# Designing a nanobody against a bacterial GCN5 N-acetyltransferase

The target is a bacterial GCN5 N-acetyltransferase, or possibly one domain of it. Its binding site combines helices and loops, mixing hydrophobic side chains with polar and charged ones.

Target sequence: MNRTIRELEPDDIDQIIAYFLEAKHEFLQGMGVNPNKLPDADSWKSLLNQDLNRPLPDKQFYYLIWELDNRPVGHSNINKIVFGQEAYMHLHLWQPQNRQTGHGVYFVNQSINKYFQTFNLQNLFCEPYALNPAPNKTLAKVGFELVKTYETTPGWLTFHQTVNQWVLSKENMPG

Starting nanobody: QVQLQESGGGLVQAGGSLRLSCAASGNISIIFAMGWYRQAPGKEREFVAAIFDKGVTEYADSVKGRFTISRDNAKNTVYLQMNSLKPEDTAVYYCASFQDRYWGQGTQVTVSS

The predicted pose of the binder on its target:
Amino acid sequence: MNRTIRELEPDDIDQIIAYFLEAKHEFLQGMGVNPNKLPDADSWKSLLNQDLNRPLPDKQFYYLIWELDNRPVGHSNINKIVFGQEAYMHLHLWQPQNRQTGHGVYFVNQSINKYFQTFNLQNLFCEPYALNPAPNKTLAKVGFELVKTYETTPGWLTFHQTVNQWVLSKENMPG
Amino acid sequence: QVQLQESGGGLVQAGGSLRLSCAASGNISIIFAMGWYRQAPGKEREFVAAIFDKGVTEYADSVKGRFTISRDNAKNTVYLQMNSLKPEDTAVYYCASFQDRYWGQGTQVTVSS
């Protein structure tokens, strides 16, 4: 099985949006998302397309597509990008049958390497919903350090929730 | 490209009211939601309120019941009505679009005791 990552292309945007807009509300809530904060498909597509052509120092988002045998199966993205310093990572496997198979750890490791190299990062943060076990387990396996657990609204799509803040420094990147 | 311009800040006595405005111009068809943040001297910027196209509003606990966010789609403008102002509300107030894409330059609100 061939596992690859690649940068987002315009043709990928519909699948990313469908992952959220077609999901059951219980699934969204389980990962800390408020379904009532999701934009419509056309608005979301326009937003993502606008960012694709920004130079790296100016990017507000950066997406990587995860593929099994050249078939897209998920994505990762970063936001809150401070070029040369830090960013916040998000992770999504689209299909349940691909979860808990070890593919997530592989894809996260490859994505981390791409983010650190591309944005010259010193630290990479991830703040999953504390009650969502899958990303928290994956981050521990990859080698992120759990720094704190606290309440916040971590982004525009989320509700007020308890999050686990995980950090990976450049010095501690997995080999 | 979108530009956001805040207005309506100023000096007000505790217990008073102010209304902030945030006018959006440019390619506004890509704006799904708008909100307000504030930053007091020596503190980190904090969330205040947001309004979404589907009618969802959200408020920080510190302002619930005192502040009301609203919007006039014909003018592409979002408002923050601030009542029962306290000295703790003193800050620069910033307007932001969905996903923090665009920011205004900020408007100063000063609440004297």

Numbering runs sequentially along each chain, without an antibody scheme. All structures, and all verdicts on whether binding rises, falls or holds, come from computation rather than measurement. Each mutant is compared with the parent, the best design so far.

## Phenylalanine 32 to asparagine

Q: What does Asn32 do in the binder's CDR1?

A: It is predicted to diminish binding. Phe32 lies against target Lys37, Leu38 and Pro39, and the mutant has no reliable pose. A small amide probably cannot replace the ring's nonpolar surface. The parent stays.

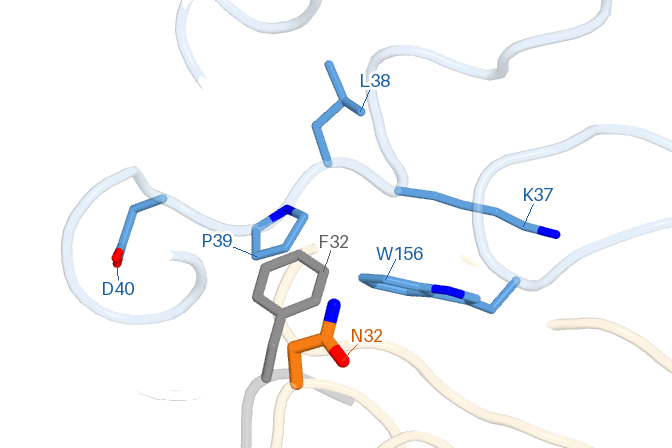
Phenylalanine 32 (gray) to asparagine (orange), with target Lys37, Leu38 and Pro39 in blue. Throughout, dashed lines are the polar contacts of just the one model drawn; the description keeps to bonds found in a majority of the models.

## Phenylalanine 52 to tyrosine, arginine 101 to lysine

Q: How do two conservative substitutions, in CDR2 and CDR3, fare?

A: Computed binding goes down. Phe52 rests on target Lys37 and Trp156, while Arg101 forms a salt bridge with target Asp51 and hydrogen-bonds to Gln60. The mutant's placement is uncertain, neither substitution can be singled out, and both are dropped.

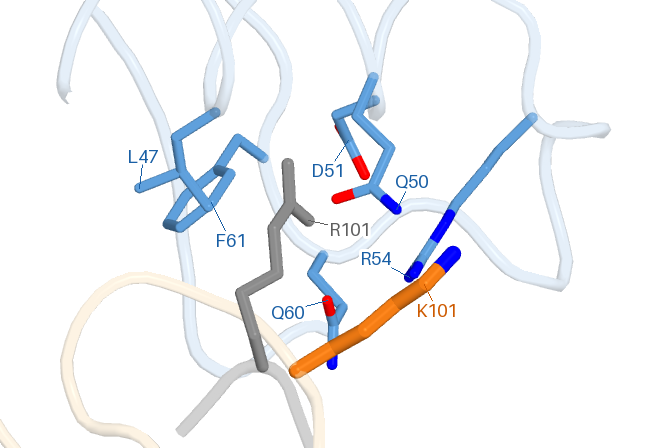
Arginine 101 to lysine, overlaid on the parent's pose near target Asp51, Arg54 and Gln60.

## Phenylalanine 32 to serine, phenylalanine 98 to aspartate

Q: What if rings in CDR1 and CDR3 both become polar?

A: The pair is predicted to be harmful and is discarded. Phe32 covers target Lys37 through Pro39, and Phe98 touches target Pro39, Leu47, Trp156 and Leu157. No dependable pose emerges, plausibly because serine and aspartate suit these largely nonpolar surfaces poorly.

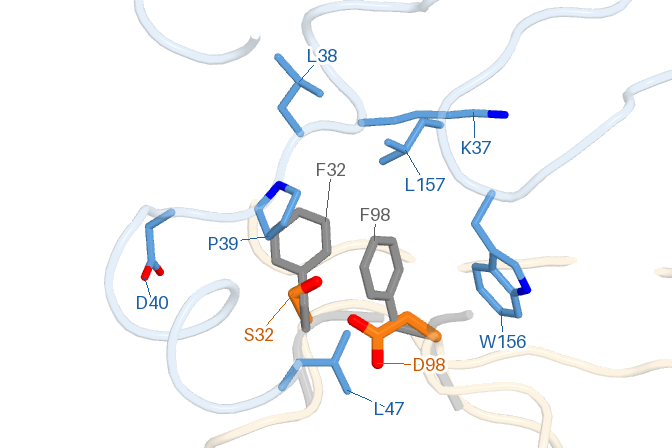
Phenylalanine 32 to serine and phenylalanine 98 to aspartate, on the parent's pose near target Pro39, Leu47 and Trp156.

## Glycine 35 to arginine, phenylalanine 98 to leucine

Q: What follows from a larger CDR1 residue and an aliphatic one in CDR3?

A: Together they are predicted to destabilize the complex. Gly35 only grazes target Trp156, so arginine may crowd it, while leucine offers less surface there than Phe98. With no trustworthy pose, both explanations are tentative. The parent remains.

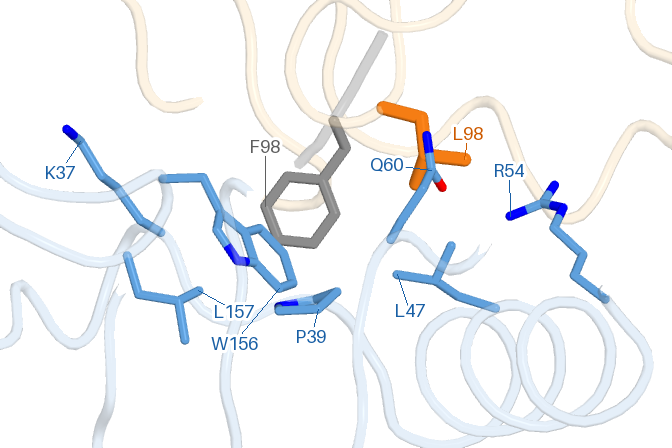
Phenylalanine 98 to leucine, near target Leu47, Trp156 and Leu157.

## Serine 97 to glutamine, arginine 101 to asparagine

Q: How does CDR3 respond to these two amides?

A: They are predicted to be damaging and are not kept. Ser97 makes only glancing contact with target Trp156, and asparagine cannot reproduce Arg101's salt bridge to target Asp51. The mutant cannot be placed confidently, so the cause is unresolved.

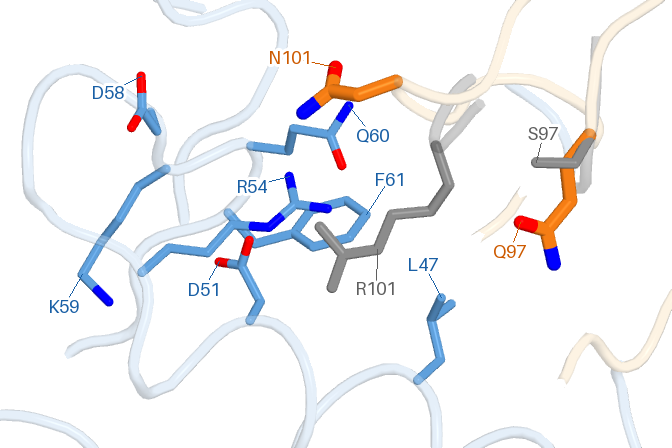
Serine 97 to glutamine and arginine 101 to asparagine, on the parent's pose near target Asp51 and Gln60.

## Isoleucine 30 to threonine, glutamine 99 to glycine

Q: What happens when side chains shrink in CDR1 and CDR3?

A: This is predicted to boost binding. Ile30 touches target Ser46, whereas Thr30 also reaches Leu47 and Gln50. Gly99 gives up glutamine's packing on target Phe61 and Trp156, and binder Tyr102 gains a hydrogen bond to target Arg54. Glycine may let the loop resettle, though either substitution could be responsible. This mutant becomes the parent.

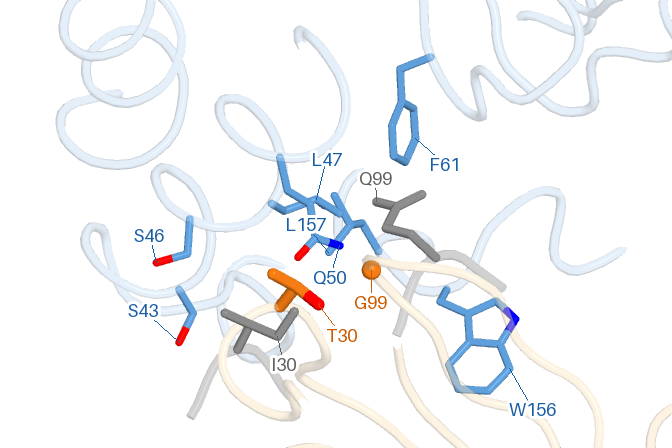
Isoleucine 30 to threonine and glutamine 99 to glycine, with target Ser46, Leu47, Gln50 and Phe61.

## Alanine 50 to leucine, aspartate 100 to threonine

Q: What comes of added bulk in CDR2 and a neutralized charge in CDR3?

A: Computed binding goes down sharply, and the parent stays. Asp100 now forms a salt bridge with target Arg54 and hydrogen bonds with Gln50 and Gln60. Threonine lacks the charge, and leucine may crowd target Trp156, which Ala50 just brushes. No reliable pose is available to check either idea.

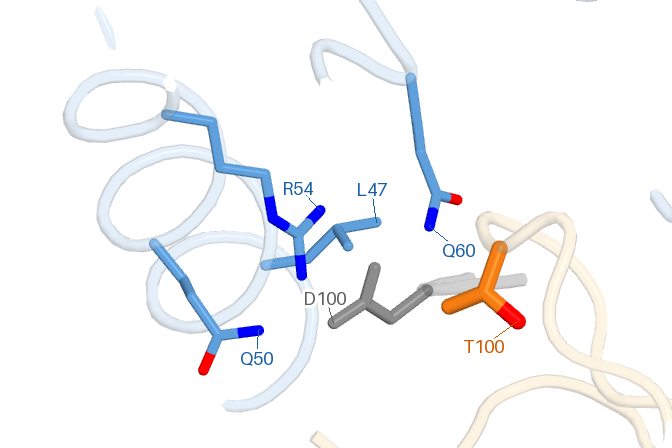
Aspartate 100 to threonine, overlaid on the parent's pose near target Gln50, Arg54 and Gln60.

## Valine 56 to glutamate

Q: What does an acid do at this CDR2 position?

A: It is predicted to be harmful and is dropped. Val56 sits against target Asn36 and Lys37, but Glu56 keeps only Asn36 and forms no salt bridge with the lysine. Binder Arg101 also loses its backbone hydrogen bond to target Gln60. A nearby opposite charge does not guarantee pairing.

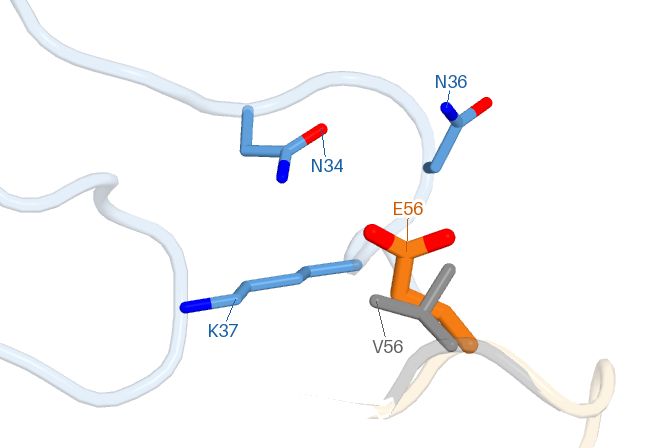
Valine 56 to glutamate, beside target Asn36 and Lys37.

## Phenylalanine 98 to tyrosine

Q: What does a hydroxyl on this CDR3 ring change?

A: It is predicted to stabilize the complex. Phe98 currently contacts target Trp156 and Leu157, and Tyr98 adds Leu47 and Phe61. Binder Gly99 gains a backbone hydrogen bond to target Arg54, while binder Tyr102 loses its bond there. Fuller coverage of the hydrophobic patch probably explains the gain. Tyr98 is carried forward.

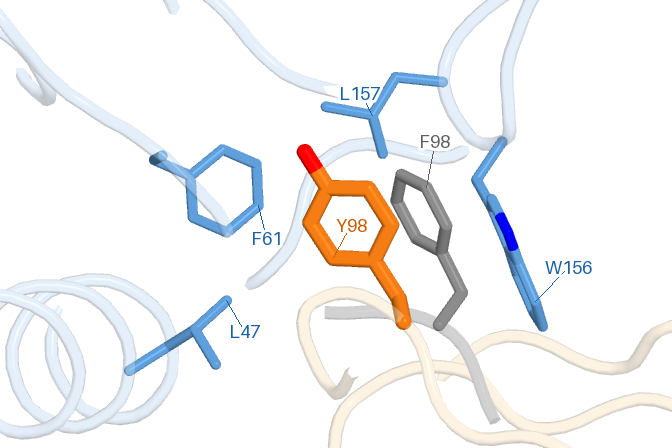
Phenylalanine 98 to tyrosine, among target Leu47, Phe61, Trp156 and Leu157.

## Phenylalanine 52 to tyrosine, arginine 101 to glutamate

Q: How does a CDR2 hydroxyl combine with a CDR3 charge reversal?

A: The combination is predicted to be advantageous and becomes the parent. Tyr52 retains the packing on target Lys37 and Trp156 and adds a hydrogen bond to Trp156's backbone. Arg101 no longer pairs with target Asp51 in the outgoing parent. Glu101 keeps its backbone bond to target Gln60, and both touches and hydrogen-bonds to Trp156. Binder Tyr102 reconnects with target Arg54. Tyr52 fared poorly alongside Lys101, but the parent has since changed, so the credit cannot be divided.

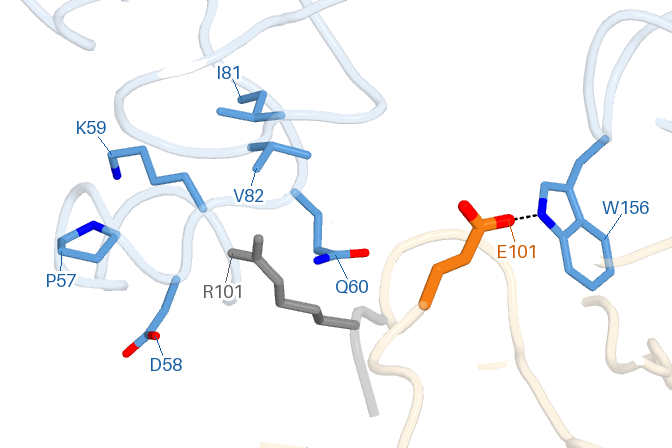
Arginine 101 to glutamate, near target Gln60, Ile81 and Trp156.

## Tyrosine 52 to asparagine, glycine 99 to lysine

Q: What about an amide in CDR2 with a long, basic residue in CDR3?

A: These are predicted to be highly damaging, and neither is kept. Asn52 removes the ring on target Lys37 and Trp156. Lys99 brings bulk and positive charge where glycine's backbone bonds to target Arg54. Either could matter, as the mutant finds no convincing pose.

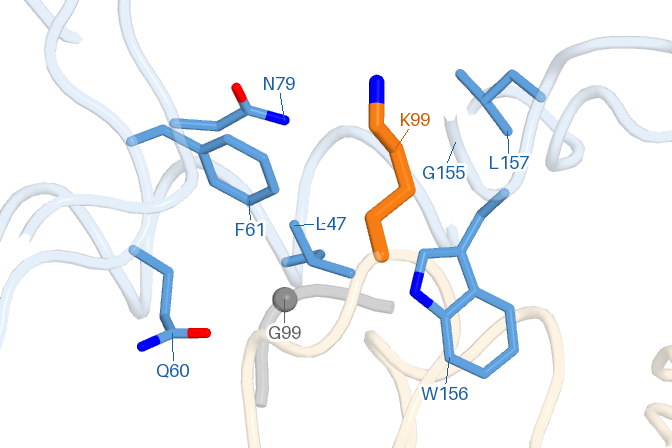
Glycine 99 to lysine, overlaid on the parent's pose near target Leu47, Phe61 and Trp156.

## Tyrosine 98 to leucine, glycine 99 to tryptophan

Q: What if the aromatic ring moves one step along CDR3?

A: Computed binding goes down steeply. Trp99 contacts target Trp44, Leu47, Phe61, Trp156 and Leu157, while Leu98 loses Phe61 and Leu157. Binder Asn27 and Thr30 both let go of target Gln50. The new packing may come at the cost of CDR1's fit. The parent stays.

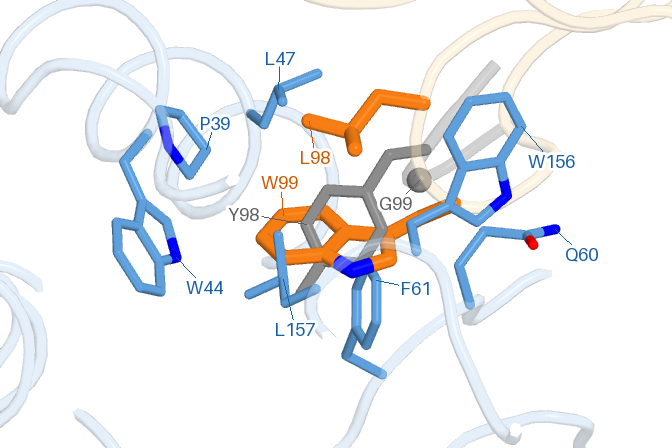
Tyrosine 98 to leucine and glycine 99 to tryptophan, among target Trp44, Leu47, Phe61 and Trp156.

## Glycine 99 to aspartate

Q: What does a short acidic side chain do here in CDR3?

A: It is predicted to diminish binding greatly. The nanobody adopts a different pose, with Asp99 against target Thr153 in place of glycine's backbone bond to Arg54. This suggests that the parent's loop arrangement accommodates a side chain poorly. Gly99 remains.

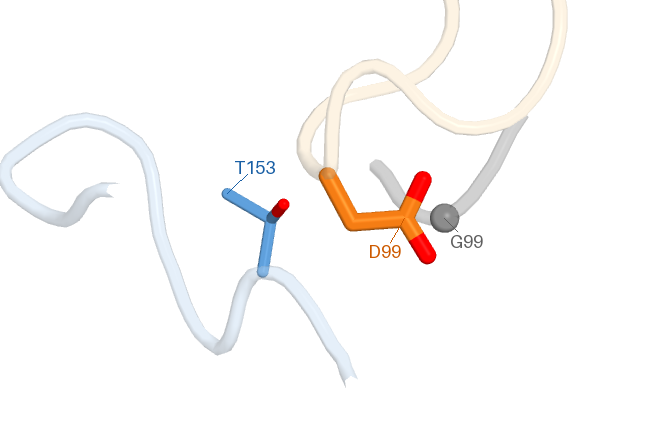
Glycine 99 to aspartate near target Thr153, with the parent laid onto the mutant's pose.

## Tyrosine 52 to methionine

Q: How does a flexible hydrophobic chain compare with the CDR2 ring?

A: It is predicted to be very harmful. Met52 still touches target Lys37 but loses both the packing and the hydrogen bond with Trp156. Binder Phe32 and Tyr98 also shift their contacts. The aromatic ring appears important for holding Trp156, and Tyr52 stays.

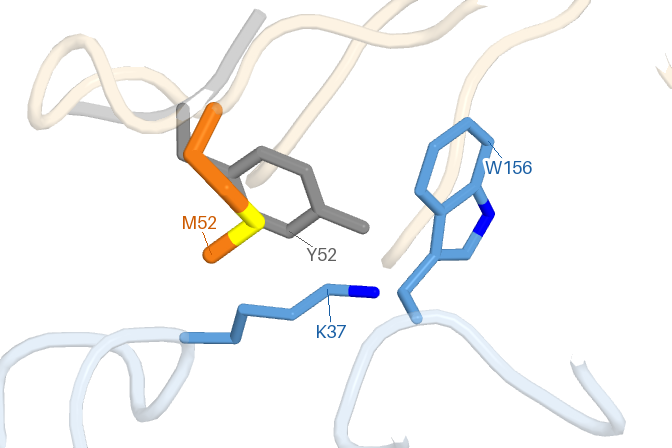
Tyrosine 52 to methionine, with target Lys37 and Trp156.

## Serine 29 to glycine, tyrosine 98 to asparagine

Q: What results from trimming these CDR1 and CDR3 residues?

A: They are predicted to destabilize the complex severely and are discarded. Binder position 29 skims target Ser43 and Ser46 either way. Asn98 only brushes target Leu47 and Trp156, and binder Gly99 and Asp100 lose their links to target Arg54. The missing ring is the likelier cause, though it is not isolated.

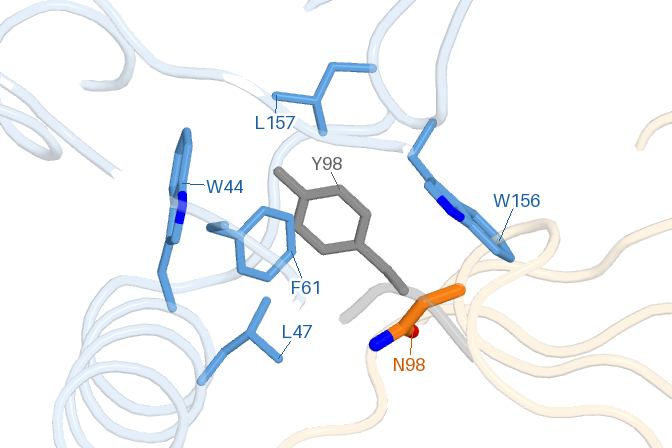
Tyrosine 98 to asparagine, near target Leu47, Phe61, Trp156 and Leu157.

## Serine 29 to arginine, glutamate 101 to glycine

Q: What if CDR1 gains a positive charge and CDR3 loses a negative one?

A: Computed binding goes down, so the parent stays. Arg29, like serine, hardly touches the target. Gly101 loses glutamate's hydrogen bonds to target Gln60 and Trp156, and binder Tyr102 releases target Arg54 and Asp58. Glu101 may help position its neighbor, though Arg29 could contribute to the loss.

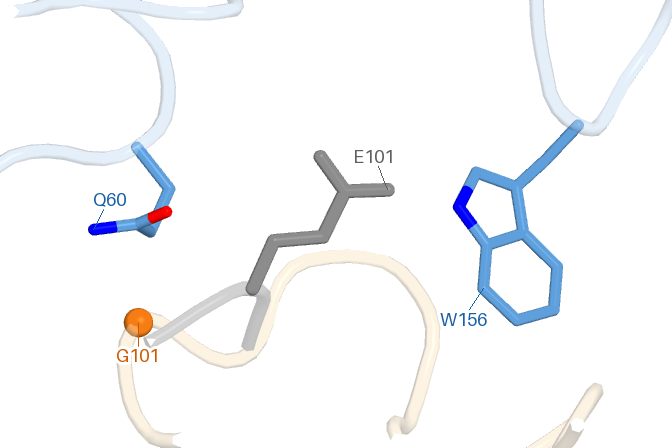
Glutamate 101 to glycine, with target Gln60 and Trp156.

## Valine 56 to histidine, aspartate 100 to serine

Q: How do a CDR2 imidazole and a CDR3 hydroxyl fare together?

A: They are predicted to be strongly damaging and are not kept. His56 adds target Lys37 to valine's current contact with Asn36, but Ser100 loses the salt bridge with target Arg54. Both mutants lacking Asp100 do much worse, which suggests that its charge matters, although each carries another substitution.

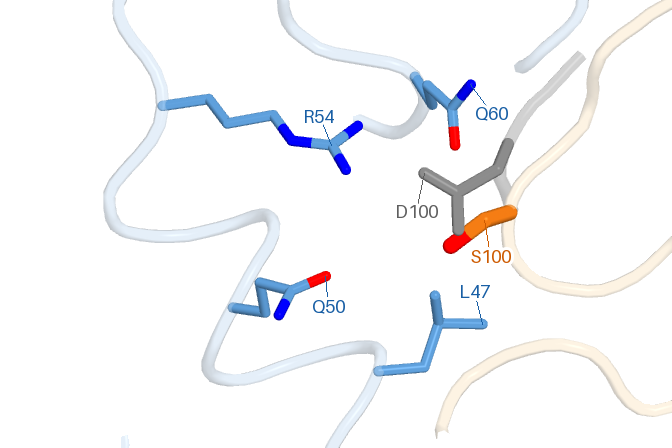
Aspartate 100 to serine, near target Gln50, Arg54 and Gln60.

## What this target wants from a binder

The best design carries isoleucine 30 to threonine, phenylalanine 52 to tyrosine, phenylalanine 98 to tyrosine, glutamine 99 to glycine and arginine 101 to glutamate. Its interface is modelled confidently, and it is predicted to bind far better than the starting nanobody.

Final sequence: QVQLQESGGGLVQAGGSLRLSCAASGNISTIFAMGWYRQAPGKEREFVAAIYDKGVTEYADSVKGRFTISRDNAKNTVYLQMNSLKPEDTAVYYCASYGDEYWGQGTQVTVSS

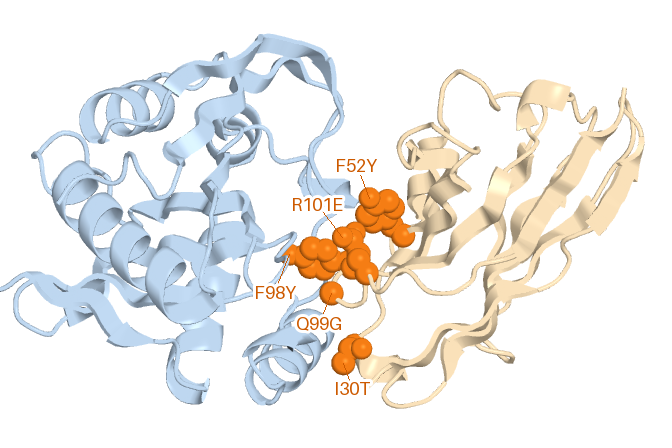
The final complex, with the target pale blue, the binder pale orange and the substituted side chains as orange spheres.

The predictions favor aromatic rings around target Trp156 and Leu157. Binder Tyr98 fills the patch they share with Leu47 and Phe61, Tyr52 holds Trp156 by packing and a backbone hydrogen bond, and Phe32 spans target Leu38, Pro39 and Leu157.

Toward target Arg54 and Gln60, the predictions favor a glycine followed by acids. Binder Gly99 offers its backbone to Arg54, Asp100 supplies the salt bridge, Glu101 bonds to Gln60 and Trp156, and Tyr102 leans on Arg54. At the edges, compact Thr30 fits the target helix bearing Ser46 and Gln50, and Val56 rests on target Asn36.

They disfavor nonaromatic residues at binder positions 32, 52 and 98, a side chain at 99, loss of the acids at 100 and 101, and glutamate at 56. The evidence for positions 30, 100 and 101 comes only from paired substitutions and is less certain.